The target is a Fic family protein from Mycobacterium avium complex.

Target sequence: MPLALDGSLPLNELLSDYFVRDLHARLFGPVWNWAGRWRRLEFNIGVAPEQIAVELRNALDTIAYRWERTEDWTPRQLGIVVHAETVRIHPFVDGNGRTTRFLADLVFAAAQNPTQLQYDWDLDKTR

Starting binder: MLKENEYLYELETDTGKTFIFISDIDPEEYEFIDAVFKFLKEELGMTPIEAAKKYGKFSEVRKIQ

Every structure and binding outcome described here was predicted by computation, and none was measured.

The first candidate put D34L and F37H into helix 1 of the starting binder. Once they were in the sequence, predicted affinity was far lower. D34 had formed a salt bridge with target R98, and F37 had packed against target W32 and R98. Leucine cannot pair with arginine, which may have contributed, but the variant had no reliable pose to confirm this. The starting binder remained the working design.

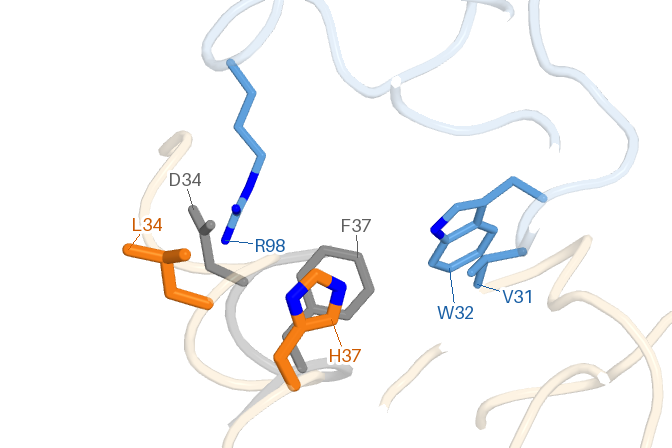
D34L and F37H overlaid on the earlier pose near target V31, W32 and R98, with old side chains gray, new ones orange and target residues blue. Each close-up shows one of several predicted models, with close polar atoms joined by dashes; the discussion ignores those that don't recur across predictions.

The next candidate combined L11I in strand 1 with E29K in a loop. Against the target, these made for a better predicted binder, which became the working design. I11 only grazed target W32, where L11 had packed, and position 29 had no lasting contact either way. Any benefit was probably indirect: binder E31 gained a salt bridge with target R98, and the backbone of binder F32 and I33 gained hydrogen bonds to target D94.

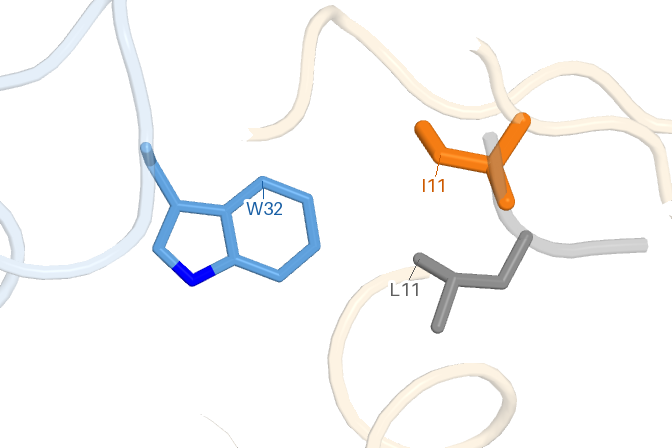
L11I beside target W32.

Carrying I33V and F37D in helix 1, the binder was predicted to bind better than the working design, and both mutations were kept. The smaller V33 gave up packing on target D94 and R98 but still met the aromatic F28, W32 and W34. D37 traded packing on target W32 for a salt bridge with R98, while binder E31 lost its own. An acid plausibly suited this spot beside the arginine, though neither mutation was tried alone.

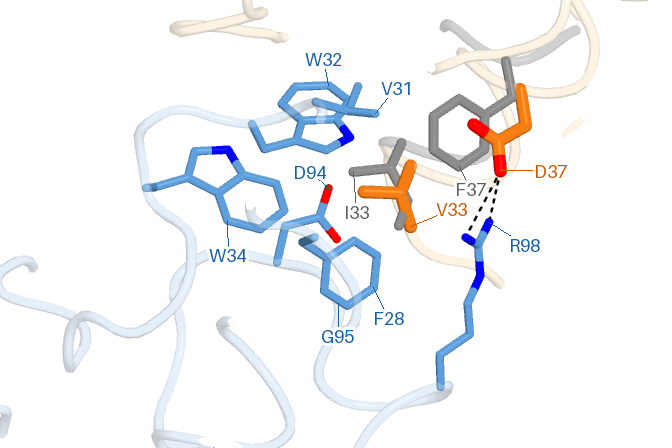
I33V and F37D among target F28, W32, W34, D94 and R98.

With the loop mutations E31R and F58L introduced, predicted affinity fell sharply, and both were dropped. E31 had hydrogen-bonded to the backbone of target G95, N96 and G97. F58 had packed on target V31 and W32 and paired backbone to backbone with V31 and N33. No dependable pose emerged, but arginine would be a poor substitute for a carboxylate accepting bonds from backbone NH groups.

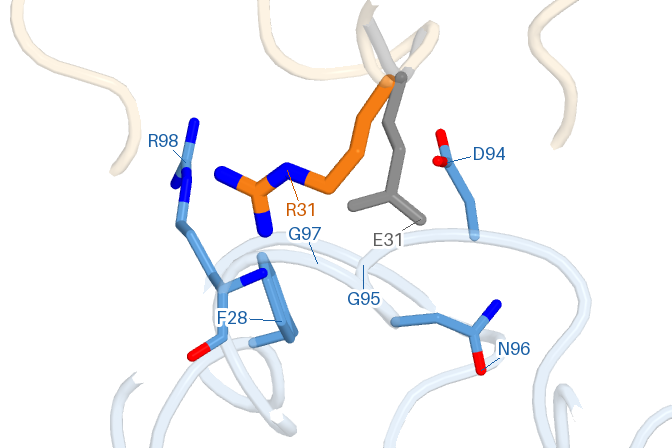
E31R overlaid on the earlier pose near target D94 through R98.

Once A52E in helix 2 and V61E in strand 3 were in the sequence, computed affinity was much lower, so the working design stood. A52 had rested on target V31, and V61 on target W32. The variant could not be placed with confidence; pushing charges against these nonpolar side chains was a likely cause.

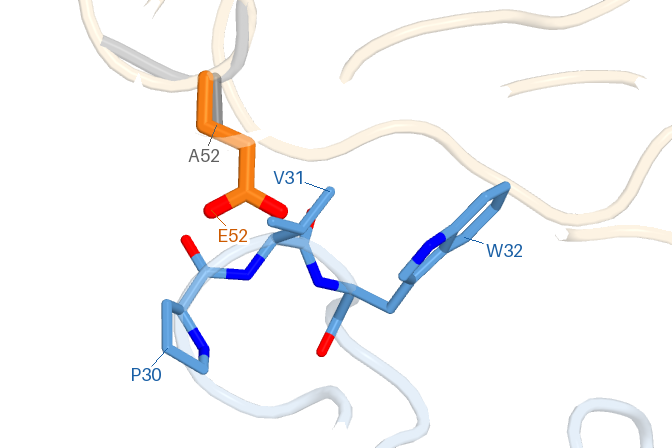
A52E overlaid on the earlier pose beside target P30, V31 and W32.

E31M with V33A made for a far worse predicted binder and was discarded. M31 packed on target F28, G95 and R98, but could not make the glutamate's hydrogen bonds. A33 still touched target W32 but no longer reached F28 or W34. Either loss could have mattered.

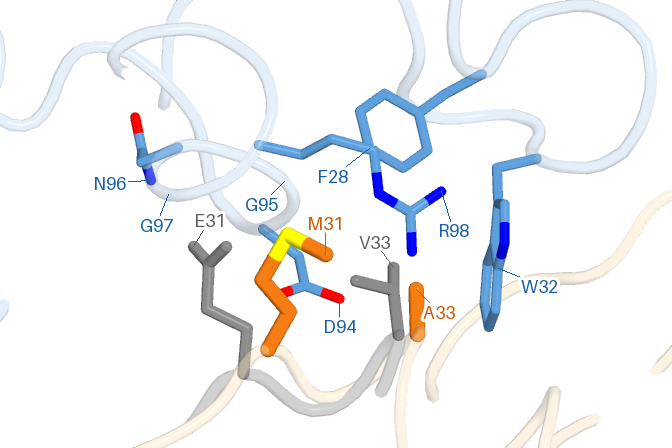
E31M and V33A near target F28, W32 and D94 through R98.

Carrying F32A in helix 1 and K57M in a loop, the next candidate was expected to bind worse than the working design and was set aside. A32 kept its backbone hydrogen bond to target D94, but neighboring V33 lost its own. M57 added packing on target W32 while giving up the lysine's hydrogen bond to the backbone of target G29. The added packing apparently did not cover these losses.

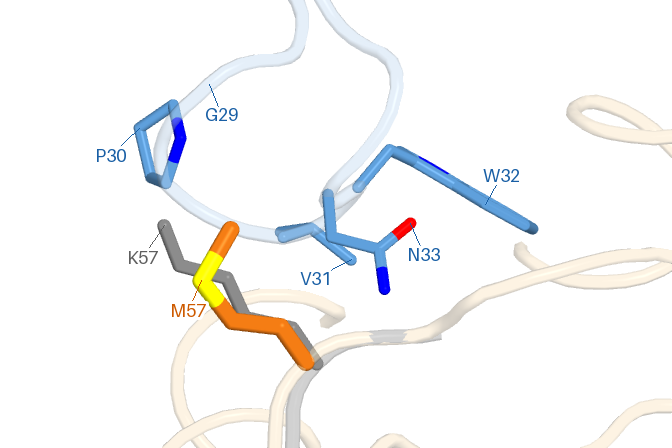
K57M beside target G29 through N33.

With E31L introduced alone, predicted affinity fell, and the glutamate stayed. Leucine removed a negative charge close to target D94, but it only brushed that residue and made no hydrogen bonds to the G95 to G97 backbone. Binder Y30 gained packing on target F43 and I45. The result suggested that the hydrogen bonds were worth more than this packing or the relief from repulsion.

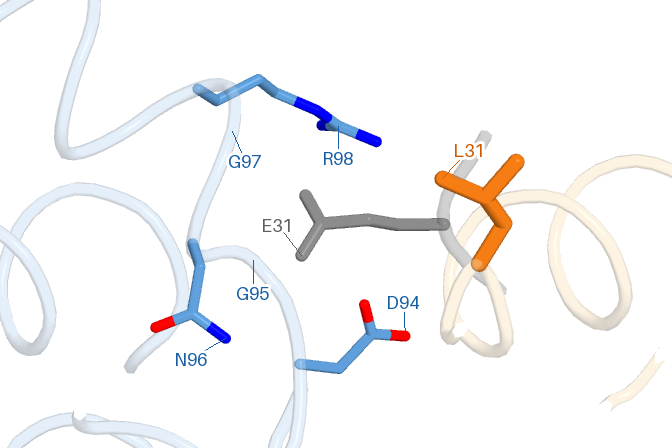
E31L next to target D94 through R98.

Once E31T and V33N were in the sequence, modelled affinity was far lower, and neither was kept. There was no trustworthy pose to inspect. Threonine lacks the carboxylate that had bound the target backbone, and asparagine would put a polar amide against target F28, W32 and W34, so both were plausible culprits.

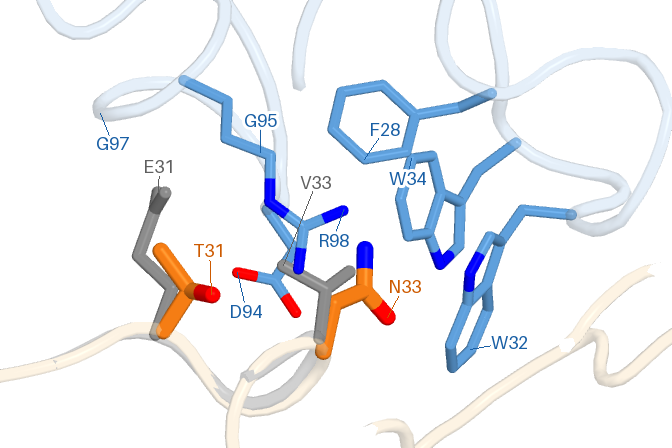
E31T and V33N overlaid on the earlier pose near target F28, W32, W34, D94 and R98.

E31Q with V33R made for a much worse predicted binder, again without a reliable pose, and the working design stood. Glutamine has the shape of glutamate without its charge, and would be expected to hold the target backbone less firmly. However, the long, charged R33 could also have disrupted the aromatic patch where valine had sat.

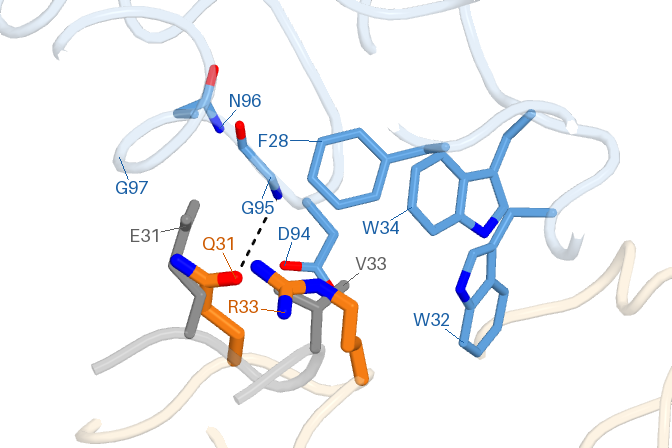
E31Q and V33R near target F28, W32, W34 and D94 through G97.

Carrying E31D alone, the binder was predicted to bind better than the working design and replaced it. The side chain's hydrogen bonds shifted from the backbone of target G95, N96 and G97 to that of N96, G97 and R98, and binder F32 gained packing on target D94. The shorter acid seemed to seat better in this nest of backbone groups, despite still lying near the like charge of D94.

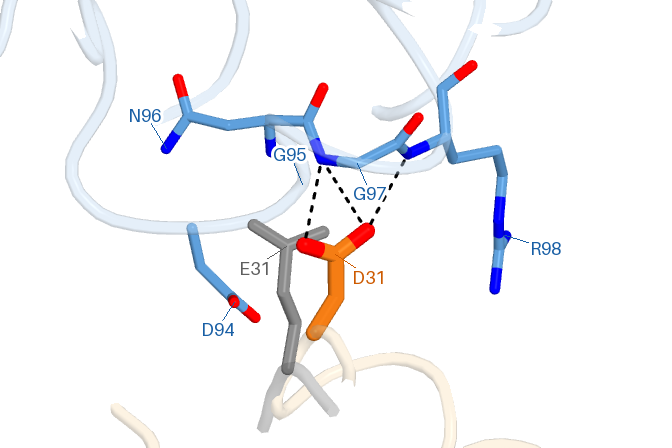
E31D beside target D94 through R98.

With F32L in helix 1 and E60T in strand 3 introduced, computed affinity rose, and both were carried forward. Like the phenylalanine, L32 packed on target D94 and bonded to it through its backbone. T60 grazed target W32, as E60 had. The contacts did not explain the gain.

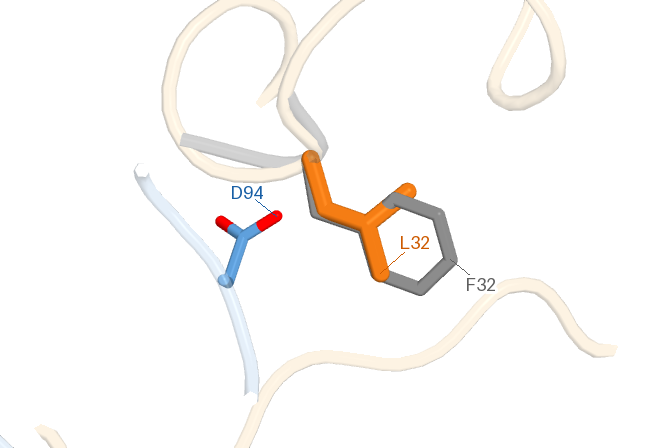
F32L next to target D94.

Once L32R and the helix 2 mutation P48N were in the sequence, predicted affinity was lower, so neither was adopted. R32 kept the leucine's contacts and added a salt bridge with target D94 and a hydrogen bond to the backbone of target V93. N48 still packed on target V31. The contacts offered no clear cause, though a polar amide may have suited that valine less well than proline did.

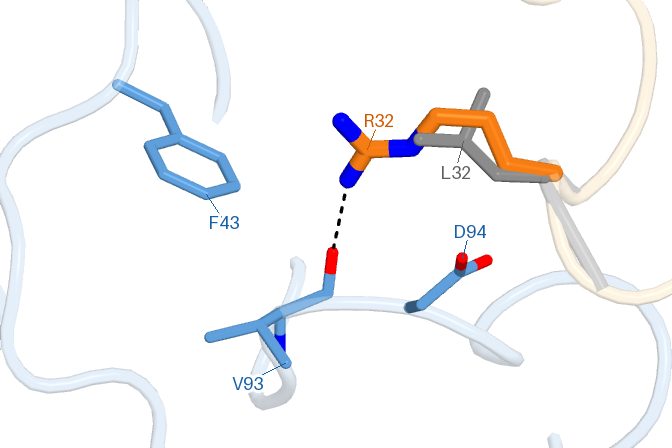
L32R near target F43, V93 and D94.

I11L with E12T, both in strand 1, made for an essentially unchanged predicted binder, and the working design was retained. L11 restored packing on target W32, position 12 still had no steady contact, and binder S59 gained a hydrogen bond to target N33. Closer packing from position 11 seemed to count for little.

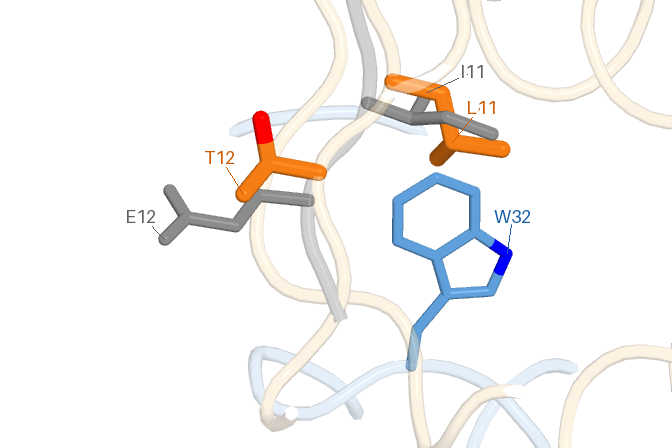
I11L and E12T near target W32.

Carrying the loop mutations D14K and D31L, the binder was expected to bind far worse than the working design, and both were dropped. D14 had hydrogen-bonded to target N33, and D31 to the backbone of target N96 through R98. No credible pose remained. Leucine at position 31 had already lowered predicted affinity on its own, so it probably explained part of this loss.

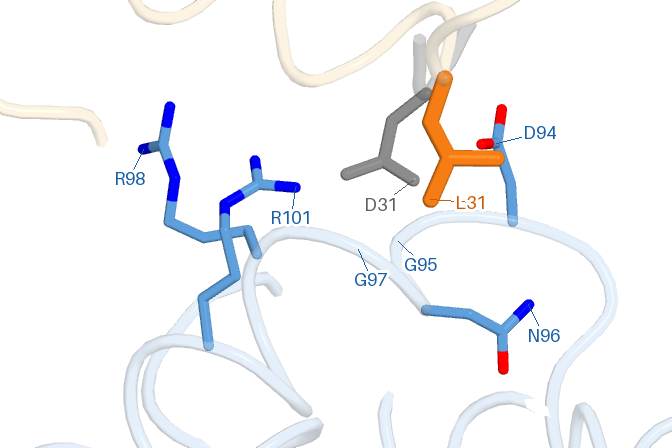
D31L overlaid on the earlier pose near target D94 through R98 and R101.

With V33I and K57L introduced, predicted affinity fell steeply, and the working design stayed as it was. I33 touched target R98 but lost W34, while binder D31 lost its hydrogen bond to target N96. L57 packed on target P30, V31 and N33 but, like methionine earlier, made no hydrogen bond to G29. Isoleucine had been tolerated at position 33 in the starting binder, so the loss may have depended on K57L or on crowding beside the newer D31.

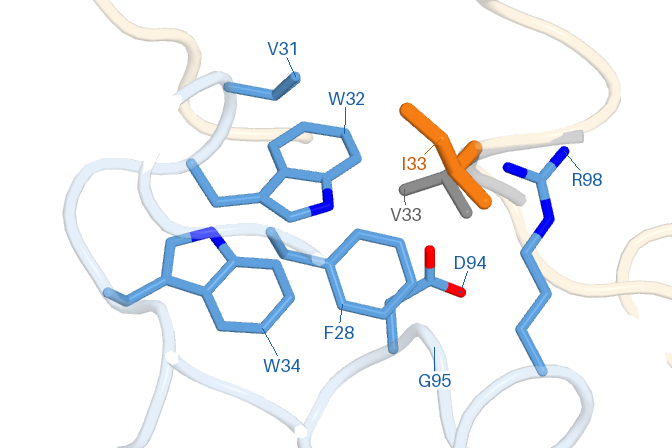
V33I among target F28, W32, W34, D94 and R98.

The best design overall carried L11I, E29K, E31D, F32L, I33V, F37D and E60T. It had a confidently modelled interface and was predicted to bind far better than the starting binder.

Final binder: MLKENEYLYEIETDTGKTFIFISDIDPEKYDLVDAVDKFLKEELGMTPIEAAKKYGKFSTVRKIQ

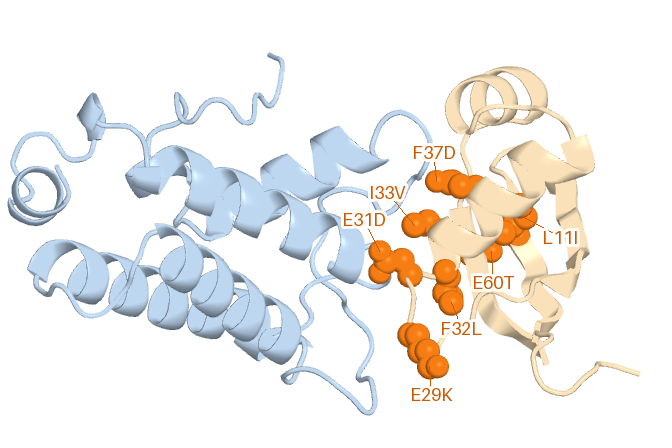
The final complex, with the target pale blue, the binder pale orange and side chains that differ from the start shown as orange spheres.

The predictions favored a carboxylate at binder position 31, aspartate over glutamate, to accept hydrogen bonds from the backbone of target N96 through R98. Next to it, the backbone of positions 32 and 33 held target D94. Position 33 did best with a compact hydrophobic side chain, valine, against target F28, W32 and W34, and acids at 34 and 37 paired with target R98. Around target V31 and W32, the favored designs kept nonpolar residues at 36, 48, 52, 58 and 61, along with K57 bonding to the backbone of target G29 and D14 to target N33.

The predictions argued most clearly against giving up the acid at 31. On the weaker evidence of paired mutations, they also disfavored alanine or polar residues at 33, charges at 52 and 61, and hydrophobic replacements for D34 or K57. Extra packing or an extra salt bridge did not by itself mark a better predicted binder.